The target was a cupin from Turicibacter, a member of a family built around a small β-barrel; the sequence used may represent a single domain of the protein. The binding site lay along a pair of strands joined by a short turn, with part of a neighbouring strand alongside.

Target sequence: MSEQNQFYKLKSLNEAQRVIASNSKFRTVYFKFDVGRGLPKHSHNGYATIYVIKGEIGMSFSDGQSYELLTGDFLSFDARVEHDVLATLESEILVTISESLD

The starting binder was a 124-residue nanobody: QVQLQESGGGLEQAGDSLRLSCAASGLTGSGYAIGWFRQAPGKEREFVAYIWFITDITYYTNSVKGRFTISRDNAKNTVYLQMNSLKPEDTAVYYCARSARGRASTSADIYLYWGQGTQVTVSS

Modelled complex:
């Protein structure tokens, strides 16, 4: 039952992907992408955020919106709109995704 | 200080091709997109296409997909709109515009700098 607080020094992570928070309301995942890697086109029945720890990320949405996110940029979005993520430089990002909506 | 200048408009017959250029002066940079919009007499301005200078992400309105191609030459700070298989419905003043930093869309509201326009007329 009881949940413990979890502390991470993100600078010390040595992994390409790590779930750093997961509970009944949301999930946060750390990603490290080499140039040209990313998340292929997908959707999720919920809302999400992306924070760029460092690097350069392109995002495209099926409704015609697109973004170039640089170090320190933050985007909140409706993940139900189909989208992709592409690293155009070596990048590290945090993605938080809400629990699936009914 | 950012200035955009369209060129290449003219009179064409249906089925012909035409290439528009958008020259950007002043500091152009990473994190911006160039969009093409058009406005026919008596109609609202409508989105045509955009392209990013860095990522090459592009997007086209449905009525021009397969006929129009947007491209860029970063060394010249120039964006091109190649318009093939022209139709009378493509008749309009064409404008190029530069987005706000970090985003692009089909909404004219997020484009902060606009050219003066170039006329394209397509006769049947």
């Amino acid at each position: 039952m009881s949940e413990q607080n979890q502390f991470y020094k993100l600078k010390s992570l040595n992994e390409a992907q790590r779930v750093i928070a997961s509970n009944s309301k949301f999930r946060t995942v750390y990603f490290k992408f080499d140039v040209g890697r990313g998340l292929p086109k997908h959707s999720h029945n919920g809302y999400a955020t992306i924070y760029v720890i460092k690097g350069e990320i392109g995002m495209s949405f099926s409704d015609g919106q697109s973004y170039e996110l640089l170090t320190g940029d933050f985007l909140s979005f409706d993940a139900r709109v189909e989208h992709d993520v592409l690293a155009t430089l070596e990048s590290e990002i945090l993605v938080t995704i809400s629990e699936s909506l009914d | 200080q950012v200035q955009l200048q369209e060129s290449g408009g003219g009179l064409e017959q249906a089925g012909d091709s035409l290439r528009l250029s958008c020259a950007a002066s002043g500091l152009t940079g990473s994190g911006y997109a160039i969009g093409w919009f058009r406005q026919a007499p008596g109609k609202e301005r409508e989105f045509v296409a955009y392209i990013w200078f860095i990522t090459d992400i592009t997007y086209y309105t449905n009525s021009v997909k397969g006929r129009f191609t947007i491209s860029r030459d970063n060394a010249k700070n120039t964006v091109y709109l190649q318009m093939n298989s022209l139709k009378p419905e493509d008749t309009a003043v064409y404008y190029c515009a530069r987005s706000a930093r970090g985003r692009a869309s089909t909404s004219a509201d997020i484009y902060l700098y606009w050219g003066q326009g170039t006329q394209v007329t397509v006769s049947s």

Residues are numbered sequentially along each chain, without an antibody numbering scheme. All structures and effects on binding were computational predictions, and none was measured. Each mutant was made from, and compared with, the best design at that point, termed the reference.

## Mutant Y59->Q

In CDR2 of the binder, Y59 rested against target G64, just past the turn. Its replacement with glutamine underperformed the starting design in silico. The mutant could not be placed reliably on the target. Glycine leaves the backbone exposed, and a flat ring probably covered it better than a flexible amide could.

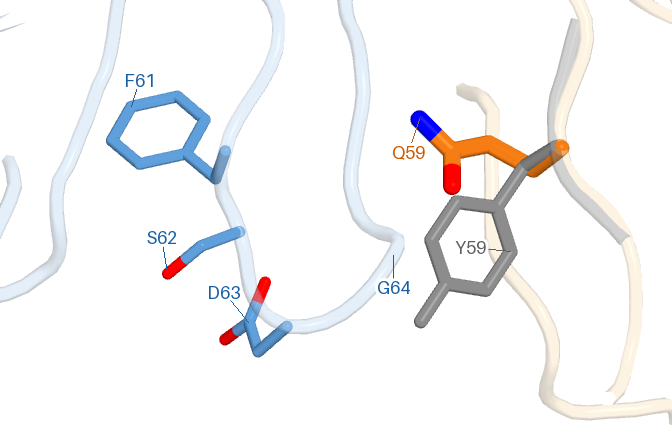
Y59->Q overlaid on the earlier pose near target F61 to G64, with the old side chain in gray, the new one in orange and target residues in blue. Throughout, dashed lines are the polar contacts of just the one model drawn; the text counts only contacts that most of the models share.

## Mutant W52->Y

Binder W52, also in CDR2, hydrogen-bonded to target S66 and lay against Y67 and E68. With tyrosine here, the design underperformed in silico. No dependable binding mode emerged, suggesting that the smaller ring could not cover this length of strand as the indole did.

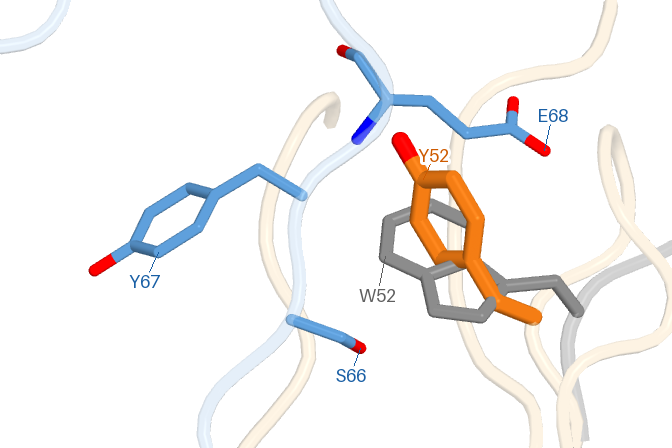
W52->Y superimposed on the earlier pose beside target S66, Y67 and E68.

## Mutant Y59->S

Serine was next substituted for binder Y59, whose ring covered target G64. This mutant underperformed the reference in silico, and its placement was uncertain. Serine kept a hydroxyl but, like glutamine, lacked the ring, which pointed to the aromatic surface as the useful feature.

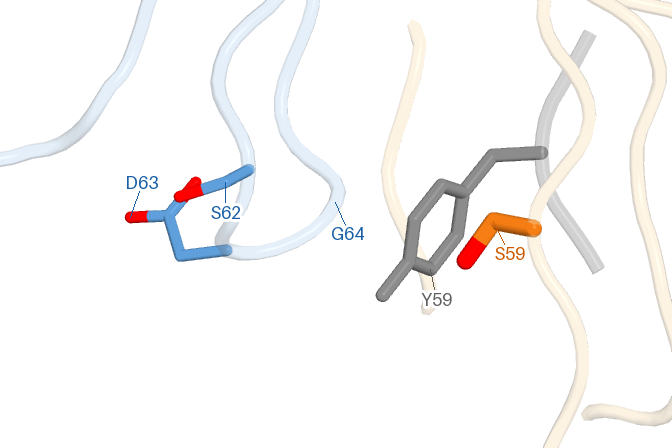
Y59->S with target S62, D63 and G64.

## Mutant S105->M

In CDR3, binder S105 sat against target Q65. Methionine at this position underperformed in silico. The complex was too uncertain for contacts to be assigned, but a long hydrophobic chain may have been difficult to accommodate beside this polar part of the strand.

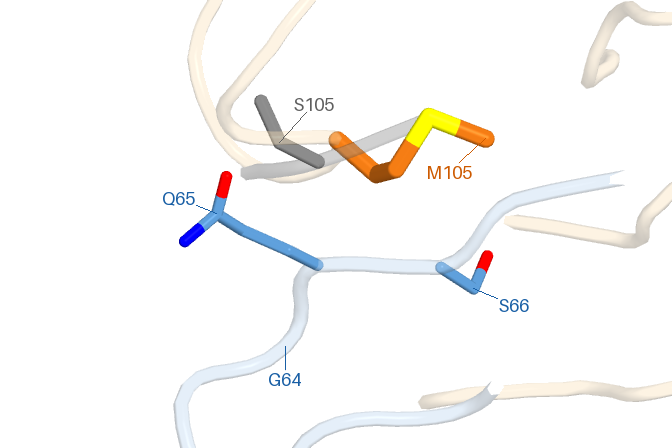
S105->M overlaid on the earlier pose near target G64, Q65 and S66.

## Mutant G102->P

Binder G102 in CDR3 formed a main-chain hydrogen bond with the backbone of target E68. The proline mutant underperformed in silico and yielded no trustworthy complex. Proline lacks an amide hydrogen and restricts backbone angles, and either property could have disrupted this pairing.

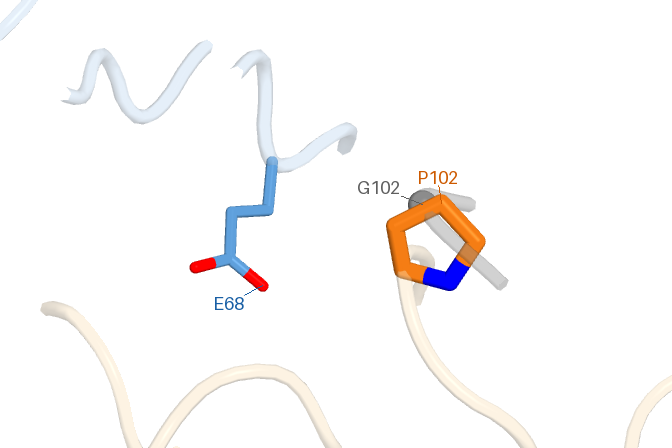
G102->P next to target E68.

## Mutant I57->F

Binder I57 in CDR2 contacted target G58. Phenylalanine here outperformed the reference in silico by a wide margin, and the mutant became the new reference.

The ring lay against target S60, and the surrounding contacts shifted. Binder I54 now met target G58 and E68, while binder T55 rested against L86. The hydrogen bonds from binder G31 to target E68 and from binder W52 to target S66 were lost, as was the packing of binder Y50 against S66. A broad ring plausibly suited the low surface around a serine, although the gain may have owed as much to the resettling of CDR2.

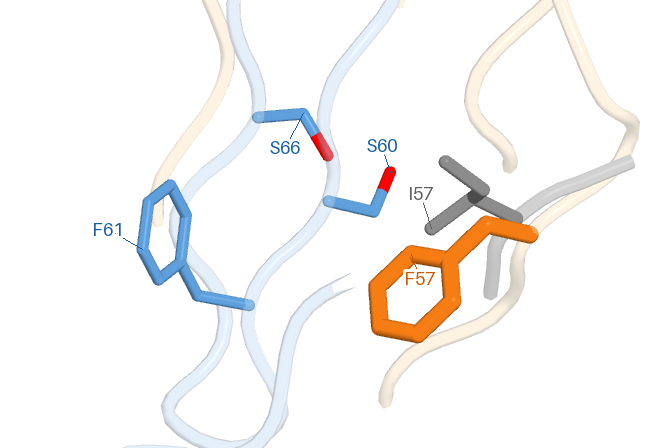
I57->F near target S60, F61 and S66, with the old binder laid onto the new pose.

## Mutant R103->T

In the new reference, CDR3 residue R103 only grazed target S66 and Y67. Its replacement with threonine performed comparably in silico and was not retained. T103 hydrogen-bonded to the backbone of S66 without evident benefit, and the arginine's length and charge appeared dispensable.

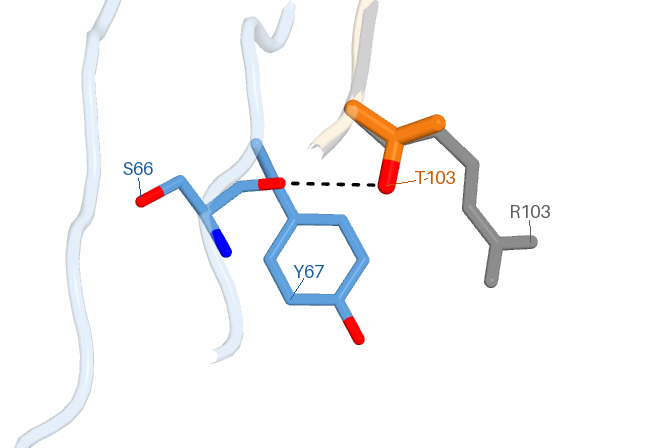
R103->T alongside target S66 and Y67.

## Mutant Y50->V

Binder Y50 in CDR2 lay over target G64 and hydrogen-bonded to both the G64 backbone and S66. In silico, the valine mutant underperformed severely. No credible complex was obtained. Valine is short and has no polar group, so it presumably could neither reach the strand nor supply these bonds.

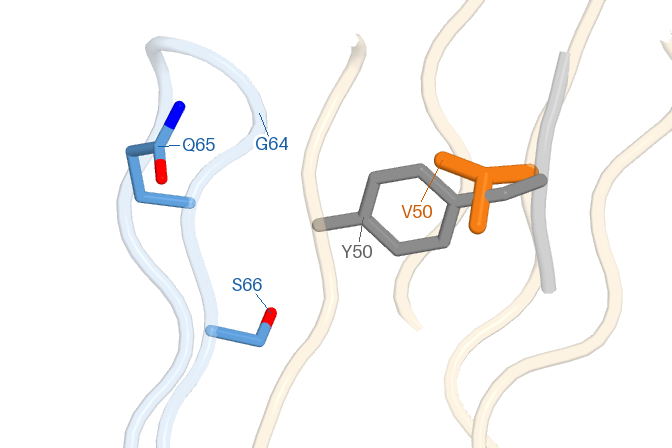
Y50->V with target G64, Q65 and S66.

## Mutant Y50->R

Arginine was then placed at the same binder position, replacing the tyrosine that bridged target G64 and S66. It too underperformed markedly in silico, leaving the binding mode unresolved. Since arginine offers both length and hydrogen-bond donors, the site seemed to require something more specific, probably a hydroxyl held in position by a rigid ring.

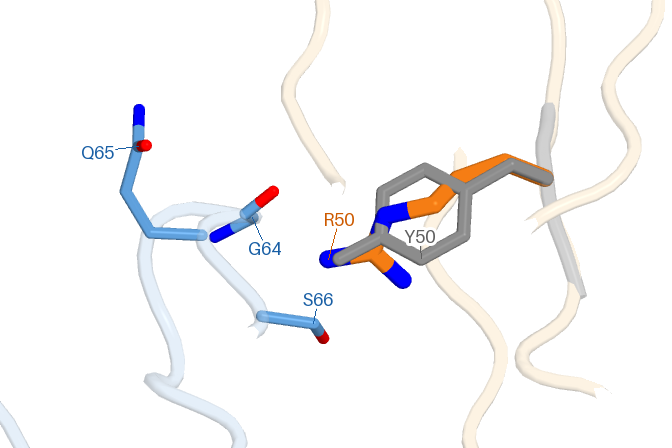
R at binder position 50 (Y50->R), superimposed on the earlier pose by target G64, Q65 and S66.

## Mutant R103->Y

Binder R103, in slight contact with target S66 and Y67, was replaced with tyrosine. The mutant was on a par with the reference in silico and was set aside. Y103 hydrogen-bonded to target Q65 and lay against Q65 and Y67, while binder Y50 regained its packing against S66. These additions did not explain the unchanged outcome, though the position evidently accepted very different side chains.

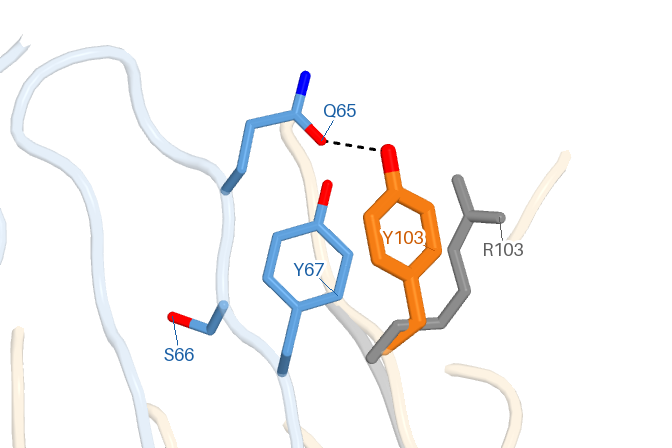
R103->Y beside target Q65, S66 and Y67.

## Mutant F57->Y

This replacement added a hydroxyl to binder F57, the ring resting on target S60. In silico it neither outperformed nor underperformed the reference, so phenylalanine was kept. Y57 preserved the S60 contact and hydrogen-bonded to the backbone of target F61. The shared ring probably mattered most, with the new bond perhaps only repaying the cost of removing water from the hydroxyl.

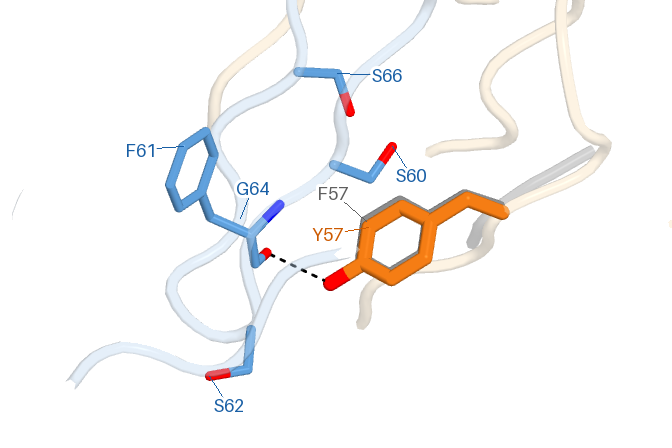
F57->Y among target S60, F61, S62, G64 and S66.

## Mutant A104->M

Binder A104 in CDR3 was hydrogen-bonded, backbone to backbone, with target S66. Methionine underperformed the reference substantially in silico, and the mutant had no well-defined position on the target. Although methionine can make the same main-chain bond, its bulk may have kept the two backbones apart.

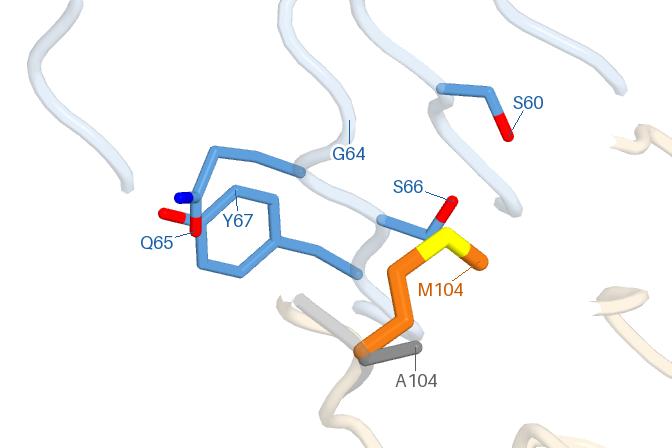
A104->M overlaid on the earlier pose near target S60 and G64 to Y67.

## Mutant S105->G

Binder S105, now only brushing target G64 and Q65, was replaced with glycine. Performance in silico was essentially unchanged, and the reference stood. G105 stayed in marginal contact with G64, and binder Y59 gained a hydrogen bond to the backbone of target D63. Together with the earlier methionine result, this suggested that smallness mattered more here than the serine hydroxyl.

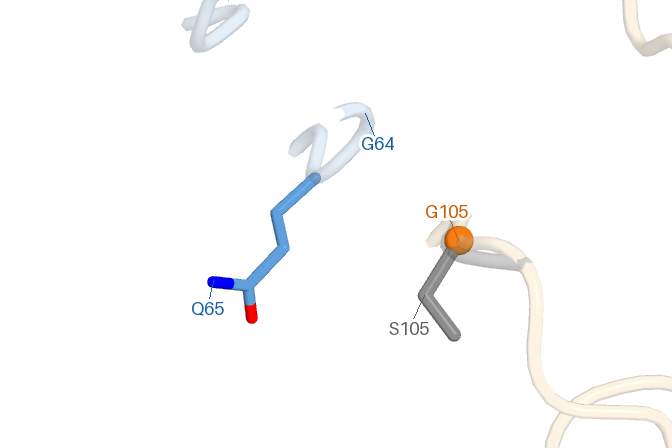
S105->G close to target G64 and Q65.

## Mutant W52->Y with F57 present

Tyrosine was tested again at binder position 52, where the tryptophan now lay along target S66, Y67 and E68. The mutant underperformed heavily in silico and could not be positioned with any certainty. As W52 no longer hydrogen-bonded to S66 in this reference, its value more likely came from the size and shape of the indole.

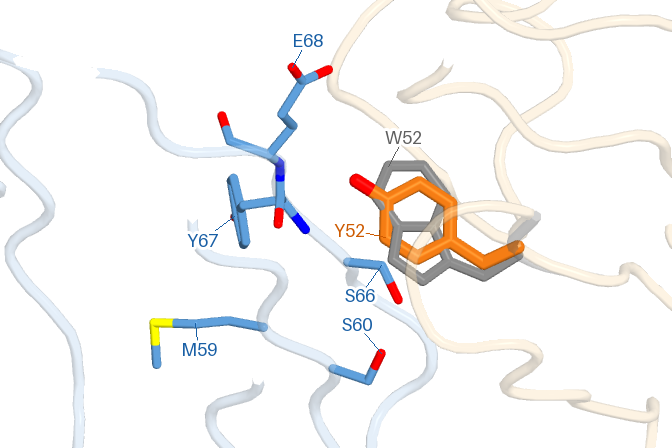
W52->Y with target M59, S60, S66, Y67 and E68.

## Mutant T55->N

In CDR2, binder T55 leaned against target L86 on the neighbouring strand. The asparagine mutant strongly outperformed the reference in silico and took its place. N55 exchanged the L86 contact for a hydrogen bond to target S60, and binder Y59 gained one to the backbone of target D63. The latter had also appeared with S105->G, to no advantage, so the likelier cause was the amide reaching the S60 hydroxyl, beside the ring of binder F57.

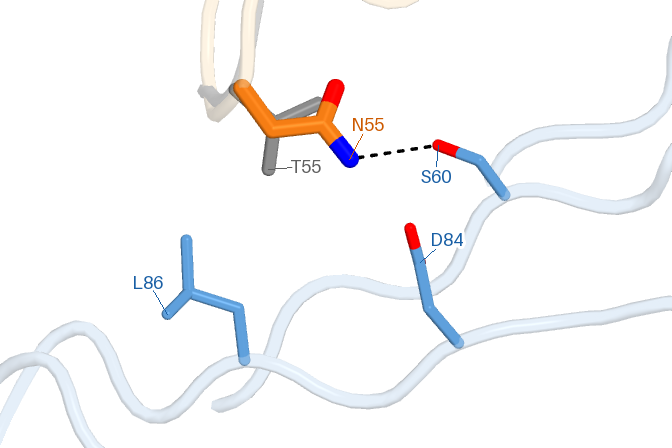
T55->N near target S60, D84 and L86.

## Mutant G102->Y

Binder G102, still paired with the backbone of target E68, was replaced with tyrosine. The mutant matched the reference in silico and was not carried forward. Y102 kept the main-chain bond and added contacts with target E68 and L70. Taken with the proline result, this implied that the position had room for bulk, provided that backbone pairing remained possible.

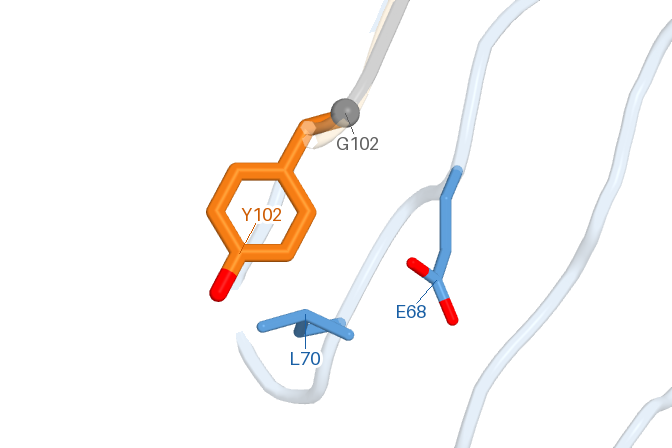
G102->Y against target E68 and L70.

## The final design and the preferences of the site

The best design carried T55->N + I57->F. It far outperformed the starting nanobody in silico, and its interface was predicted with confidence.

Final sequence: QVQLQESGGGLEQAGDSLRLSCAASGLTGSGYAIGWFRQAPGKEREFVAYIWFINDFTYYTNSVKGRFTISRDNAKNTVYLQMNSLKPEDTAVYYCARSARGRASTSADIYLYWGQGTQVTVSS

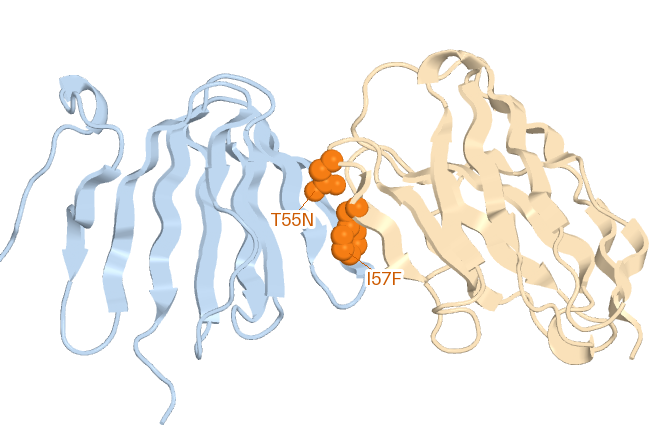
The whole final complex, with the target in pale blue, the binder in pale orange and the side chains that differ from the start as orange spheres.

The predictions favored a binder that covered the target's G58 to E68 stretch with CDR2 side chains and paired with its backbone through CDR3. In CDR2, this meant tyrosine at 50 to hydrogen-bond with target G64 and S66, tryptophan at 52 along S66 to E68, and tyrosine at 59 over D63 and G64. Target S60 was best served by an aromatic ring at binder position 57, either phenylalanine or tyrosine, and by asparagine at 55 as a hydrogen-bond partner. Binder I54 contacted target G58 and E68, and binder R101 formed a salt bridge with E68, but neither was varied.

In CDR3, the predictions favored main-chain bonds from binder positions 102 and 104 to target E68 and S66, with small residues at 104 and 105. Position 103 was permissive, and added side-chain contacts there or at 102 brought no predicted gain in binding. The replacements to avoid were those that removed or shrank the rings at 50, 52 and 59, introduced proline at 102, or put a long side chain such as methionine at 104 or 105.